Fitting a nanobody to a DUF5655 domain

The site on this target, a DUF5655 domain-containing protein from Oscillospiraceae, poses a problem of mixed chemistry. Its strands and loops set aromatic rings, prolines and alanines beside polar and positively charged groups, so a binder must cover nonpolar surface without burying polar atoms unpaired. All structures and binding effects here are computed, and however believable, none has been measured.

Target sequence: MTAQVLEFLGGNPGRTALFEAMERVISELGDCELSVAKTQISWGNPFKFAFLSNPPRSLVRQGRAEDCLLLSFGLDHREEHPRIAAAANPYPDRWTHHVVLAEPGDIDETVKNWLECGYIFAKLKKRRR

Starting nanobody sequence: QVQLVESGGALVQPGGSLRLSCAASGFSISTGALRWYRQAPGKEREWVAGMDAIISLASYEDSVKGRFTISRDDARNTVYLQMNSLKPEDTAVYYCNVYDIGDYWGQGTQVTVSS

Computed backbone of the complex, before any changes:
Amino acid sequence: MTAQVLEFLGGNPGRTALFEAMERVISELGDCELSVAKTQISWGNPFKFAFLSNPPRSLVRQGRAEDCLLLSFGLDHREEHPRIAAAANPYPDRWTHHVVLAEPGDIDETVKNWLECGYIFAKLKKRRR
Amino acid sequence: QVQLVESGGALVQPGGSLRLSCAASGFSISTGALRWYRQAPGKEREWVAGMDAIISLASYEDSVKGRFTISRDDARNTVYLQMNSLKPEDTAVYYCNVYDIGDYWGQGTQVTVSS
């Protein structure tokens, strides 16, 4: 875990546990690289398919926002599911979905399936750019 | 009522710059995505740029990469398109669009690049 990732997590045990659970799931998808920016962590190969950021307080329904992470991922369609806190369509044929992660158990089979679909979708994105 | 209002379109010489604005009301740009489209005479409307506000992720159509920059001002609920190194091919009516929960369009602003 890099110094930049540790700084983003801010020494928060809950956020650290979420990140570690995400790393385990991401490692099972295939080759990808972690990137750290000021307000987010992302994974790509080379197109980014998953992001961790700070959730807006308006999206956090239970617990404290500062103990949560926001998972964002892109699909070629709009997914309808109670776990999706927000979805947006910044360009044709891509829907970005946002899921609040409050505890490691939130990274369940549903989330794992979305990440797998997003990983595959990002690998095919080359043909659309 | 959701409204999108574009402004800033003008006549400019090749190589010039313009900044377009899209002021939104009736929804918040800070949690959604806003897109820029353009339509040249006799052509179909085409996507130019878009931004997912939550993760501040911008994307661009290939012909404008490096020349156009999308940005936002959350306090004014406004999205901008900075257009540099303008070419005659950039001549079009520029529209902003939101597609998150509904399909909302502005009325457009005319950009003309000509000597």

Numbering is sequential along each chain and follows no antibody scheme. Mutations are always in the binder, and each variant is built on and compared with the running best, initially the starting design.

In that design, the binder's A33 and R35 in CDR1 and framework W47 meet the target loop around N89 and P90. CDR2 reaches the target's strands at F51, T96 and H98, while CDR3 touches the target's R78, A88 and W95.

The first variant combines D52N and I54A in CDR2. D52 rests against target P90 and T96 and hydrogen-bonds to H98, which I54 also touches. Predicted affinity decreases sharply, and no reliable pose emerges. Losing either the charge or the nonpolar bulk near H98 could be responsible.

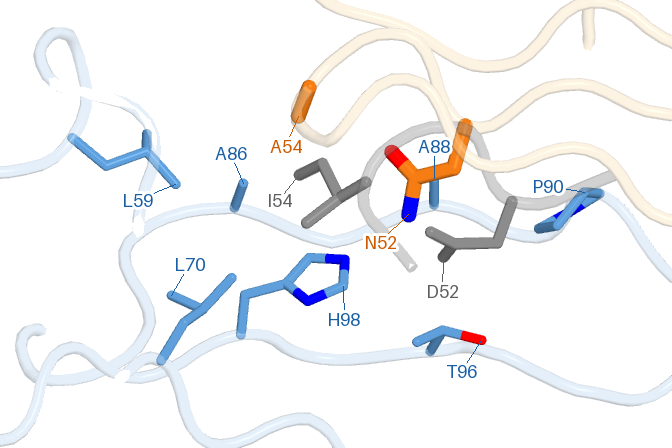
D52N and I54A near target P90, T96 and H98, with old side chains gray, new ones orange and target residues blue. In every panel, a dashed line is a polar contact in that particular model; the discussion ignores those that don't recur across predictions.

G50L and S59F enlarge two small CDR2 residues: G50 grazes target P90, and S59 lies against target Y91. This variant is expected to be a much weaker binder and has no dependable pose. Leucine may not fit where glycine sat, though the phenylalanine cannot be ruled out.

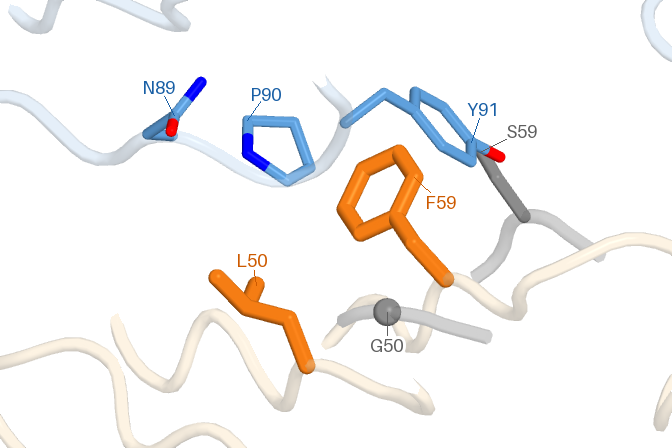
G50L and S59F beside target N89, P90 and Y91.

I54L reshapes a side chain that touches target H98. Predicted binding is improved, and the variant becomes the running best. Leucine keeps H98 and also reaches target P56 and L59, perhaps because branching farther from the backbone brings its methyl groups closer to this nonpolar patch.

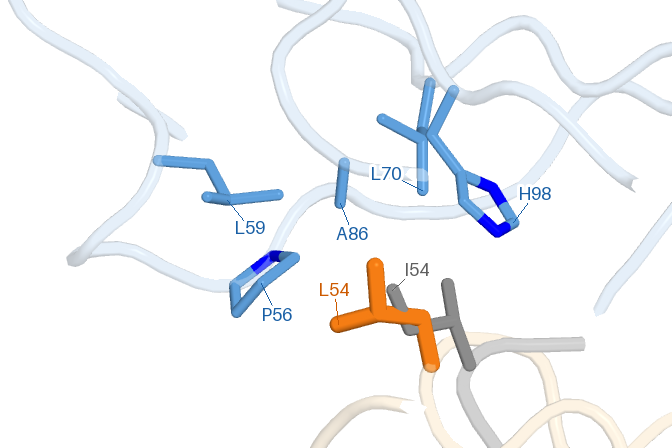
I54L among target P56, L59, L70, A86 and H98.

A33Q lengthens a CDR1 residue whose methyl group sits against target N89 and P90. The mutation is expected to hurt badly, and the binder finds no convincing placement. The loop probably lies too close to admit a longer, polar side chain.

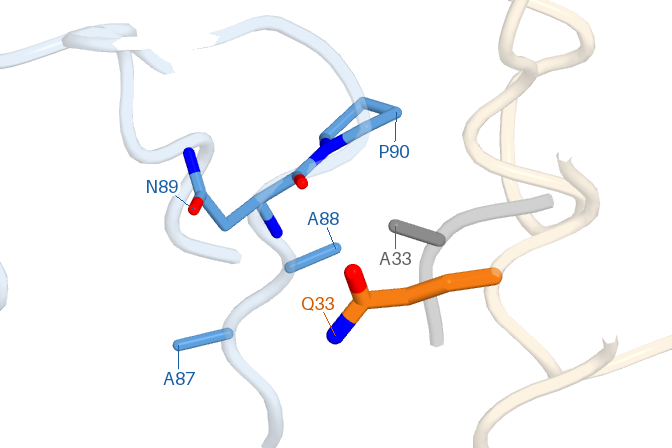
A33Q facing target A87, A88, N89 and P90.

The next variant pairs D52E with I101R in CDR3. D52 touches target T96 and hydrogen-bonds to H98, while I101 has no lasting contact. Predicted affinity increases, and both mutations are carried forward. E52 keeps the hydrogen bond and lies against target A88, P90, T96 and H98, although binder L54 loses target L59 and binder Y99 loses target N89. R101 has no lasting contact either, so glutamate's longer reach is the likelier explanation, but it is not tested alone.

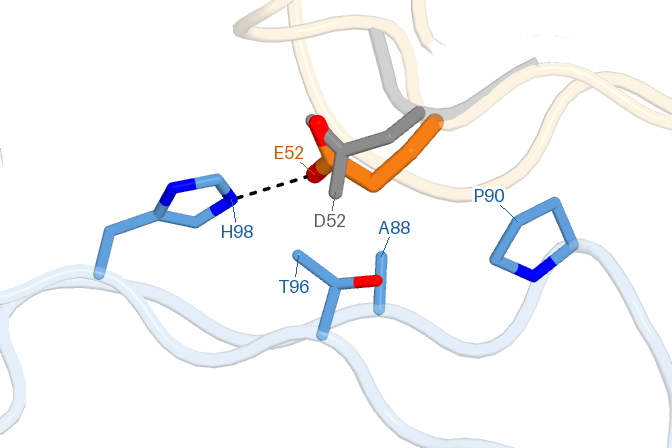
D52E with target A88, P90, T96 and H98.

L57A trims a CDR2 leucine that leans on target F51. The mutation is expected to reduce affinity. Alanine makes no stable contact, and binder I55 also loses F51. Binder L54 regains target L59, while binder R101 comes near the like-charged target R78. Uncovering the F51 ring is the probable cost.

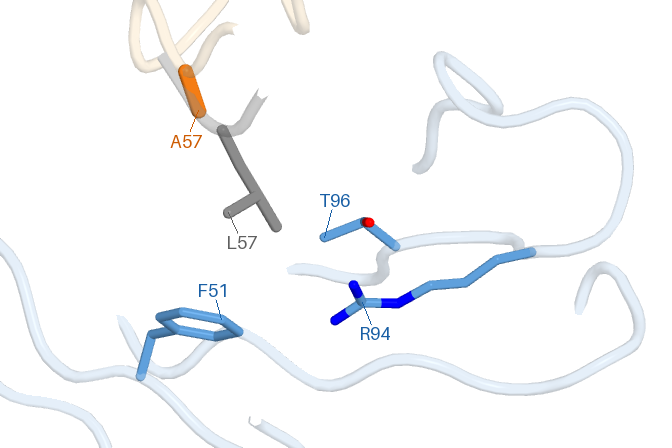
L57A near target F51, R94 and T96.

G50H and L57I alter the glycine that skims target P90 and the leucine on target F51. Predicted binding is greatly reduced, with no credible pose. As with G50L, a bulky replacement for glycine suggests crowding, but both variants carry a second mutation that could be to blame.

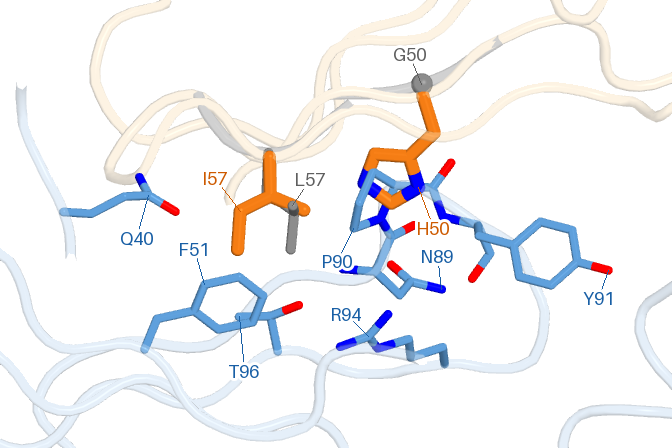
G50H and L57I laid onto the earlier design's pose, near target F51, P90 and Y91.

L57S puts a small polar group in place of the leucine touching target F51. This variant is expected to be a weaker binder. Serine stays out of steady contact, and again binder I55 leaves F51 as binder L54 gains target L59. The resemblance to L57A suggests that leucine both covers the ring and helps hold its neighbor there.

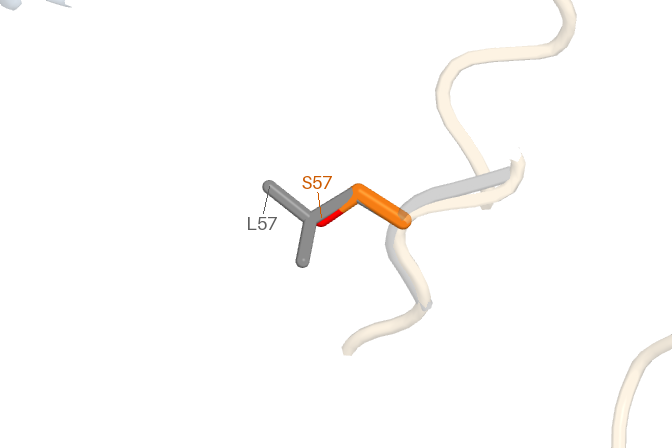
L57S, with the old binder laid onto the new pose and no target residue near enough to draw.

S59Y enlarges a serine that now only brushes target Y91. It is expected to enhance affinity and joins the running best. Tyrosine lies against target P90 and Y91, a plausible gain because aromatic faces pair well with proline and other rings. Binder A33 picks up target A88 as E52 releases it, and binder I55 gains target S72.

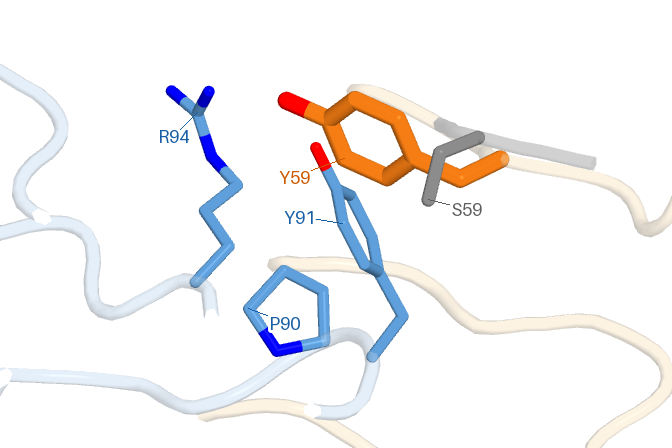
S59Y beside target P90, Y91 and R94.

R35E reverses the charge of a CDR1 arginine that hydrogen-bonds to target N89 and rests on N89 and P90. Predicted affinity decreases steeply, and no trustworthy pose remains. Glutamate is shorter and cannot donate a hydrogen bond, so it probably cannot replace arginine's hold on the loop.

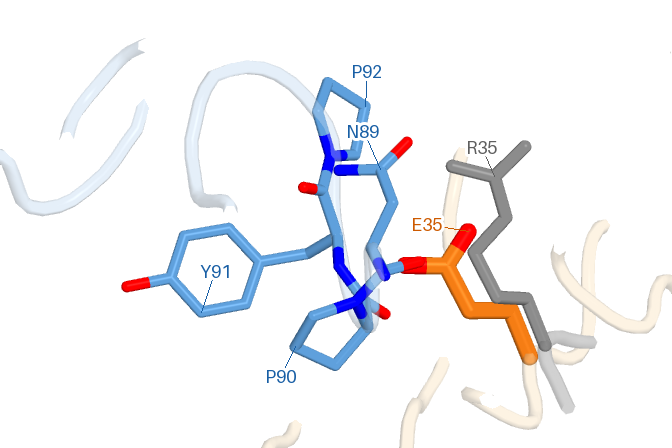
R35E laid onto the earlier design's pose, by target N89, P90, Y91 and P92.

A33L and Y59V change the alanine nestled against target A88, N89 and P90 and the tyrosine on target P90 and Y91. Together they are expected to hurt severely, leaving the pose uncertain. Crowding at binder position 33 would agree with A33Q, but losing the aromatic ring may contribute.

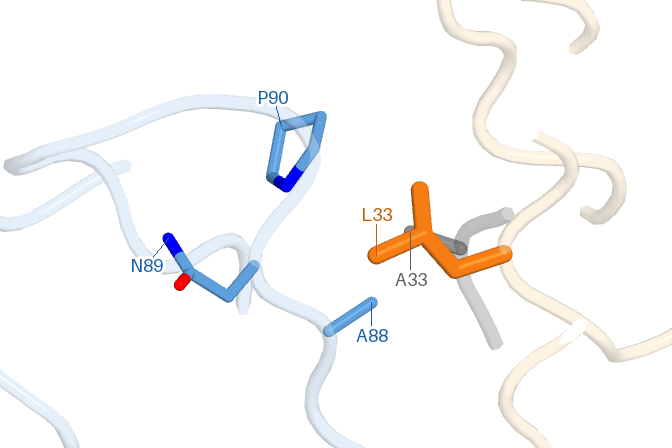
A33L against target A88, N89 and P90.

Y59Q alone exchanges the ring on target P90 and Y91 for a flexible amide. Predicted binding is strongly reduced. Glutamine keeps Y91 and hydrogen-bonds to target R94 but loses P90. Binder E52 gains packing on target A88 and H98, while A33 loses A88. The new hydrogen bond apparently cannot make up for the ring's broad contact.

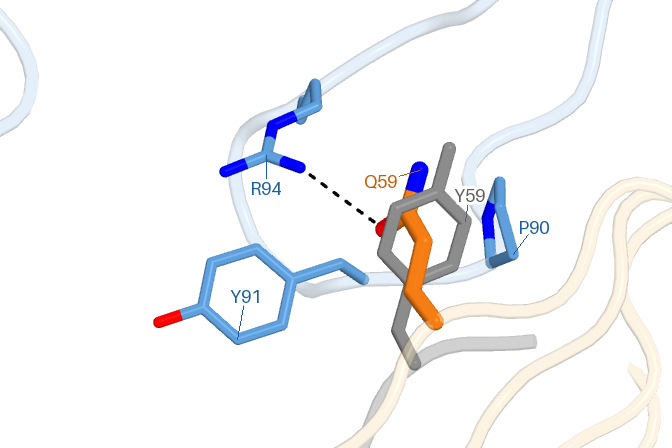
Y59Q with target P90, Y91 and R94.

L54K and I55F change adjacent CDR2 residues, with L54 touching target P56, L59 and H98 and I55 touching target F51 and S72. The pair is expected to reduce affinity greatly. Lysine meets only target A86, while phenylalanine leaves F51 for target P56, L59, L70, A86 and H98. Binder L57 also loses F51, and R35 loses target P90. The loop seems to shift at the expense of established contacts, and either mutation could drive that.

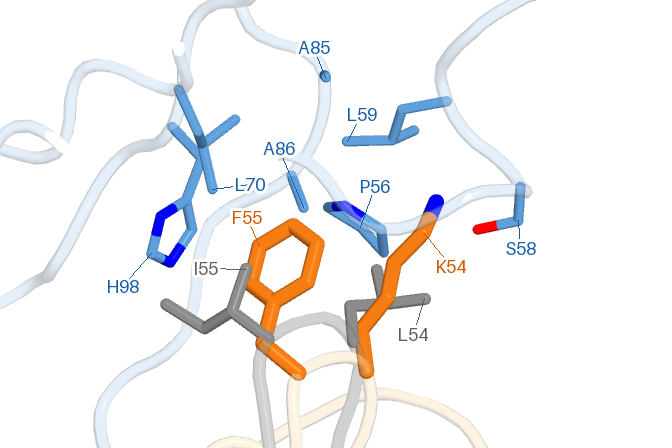
L54K and I55F, with the old binder laid onto the new pose, near target P56, L59, L70, A86 and H98.

A53F and L54I enlarge a CDR2 alanine with no persistent contact and restore isoleucine where leucine touches target P56, L59 and H98. The variant is expected to be a much stronger binder and becomes the running best. F53 has no persistent contact either, and I54 keeps P56 and H98 but loses L59. Elsewhere, binder E52 forms a salt bridge with target R94, and binder D100 gains target A88 and a hydrogen bond to the N89 backbone. The mutated residues' own contacts do not explain the gain. A subtle reseating of the binder might, but neither mutation can be credited alone, especially as leucine was favored earlier.

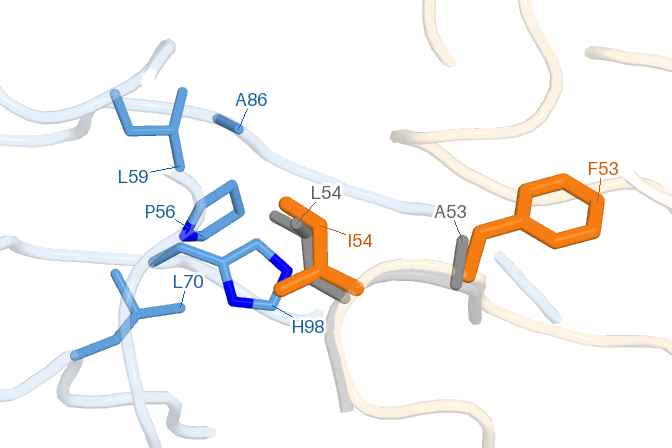
A53F and L54I near target P56, L59, L70, A86 and H98.

I55S and Y59W replace the isoleucine on target F51 and S72 and the tyrosine on target P90, Y91 and R94, which now also hydrogen-bonds to R94. Predicted affinity decreases markedly. Serine just grazes target H98, and tryptophan keeps the packing but not the hydrogen bond. Binder E52 trades its bonds to target R94 and T96 for one to H98, and D100 loses its backbone bond to target R78. Lost nonpolar cover and disturbed polar pairing may both matter.

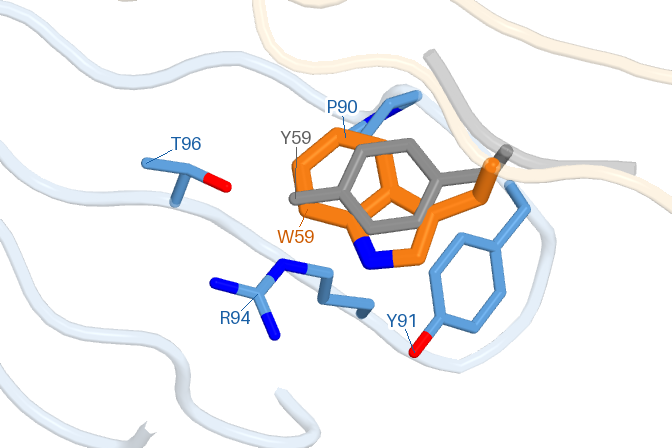
Y59W beside target P90, Y91, R94 and T96.

E52H replaces the glutamate that rests on target P90 and T96, hydrogen-bonds to T96 and forms the salt bridge with R94. It is expected to hurt greatly. Histidine touches target A88, P90 and H98 and hydrogen-bonds to H98, but gives up R94 and T96. Binder A33, I54 and I55 lose target A88, H98 and F51, respectively. A rigid, mostly neutral ring seems a poor substitute for a carboxylate here.

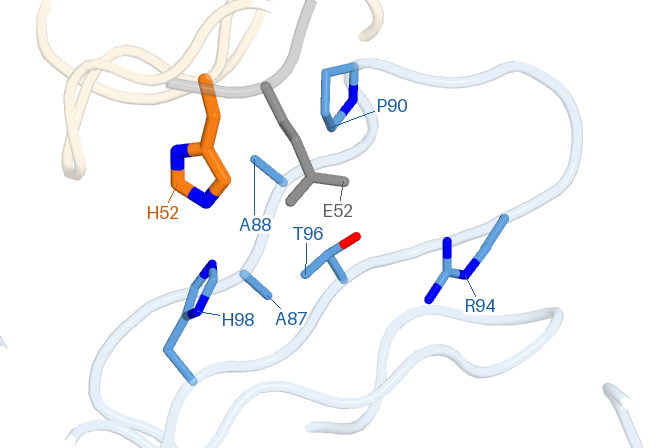
E52H among target A88, P90, R94, T96 and H98.

The best design overall carries D52E, A53F, S59Y and I101R, with position 54 back at isoleucine. It is expected to be a much stronger binder than the starting design, and its interface is modelled with confidence.

Final nanobody sequence: QVQLVESGGALVQPGGSLRLSCAASGFSISTGALRWYRQAPGKEREWVAGMEFIISLAYYEDSVKGRFTISRDDARNTVYLQMNSLKPEDTAVYYCNVYDRGDYWGQGTQVTVSS

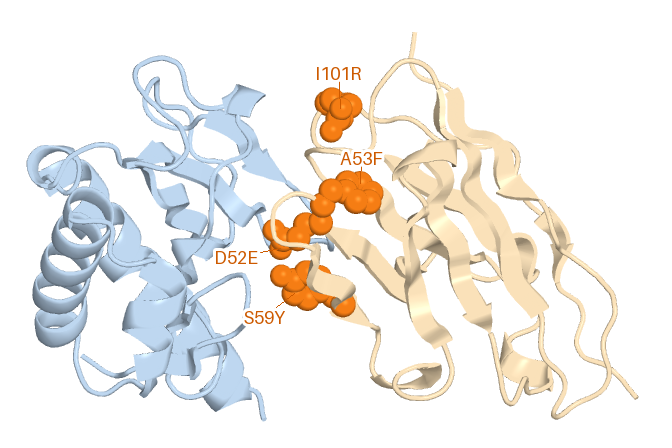
The whole final complex, with the target pale blue, the binder pale orange and side chains that differ from the start as orange spheres.

The predictions favor a binder that closely surrounds the target loop from A88 to P92. On the binder, that means a small A33, an R35 that hydrogen-bonds to target N89, and tyrosine at 59 against target P90 and Y91. An acidic side chain suits binder position 52, with glutamate reaching target T96 and R94 in the best design. Branched aliphatic residues suit the rest of CDR2: isoleucine or leucine at 54 for target P56 and H98, and I55 and L57 for target F51. Binder W47, Y99 and D100 also carry the interface but are never varied, while F53 and R101 are supported only as members of pairs.

The predictions disfavor enlarging binder A33, reversing the charge at 35, putting histidine at 52, shrinking L57 or trading the ring at 59 for an amide. Bulk at 50, lysine at 54 and serine or phenylalanine at 55 also look risky, though that evidence comes only from paired mutations.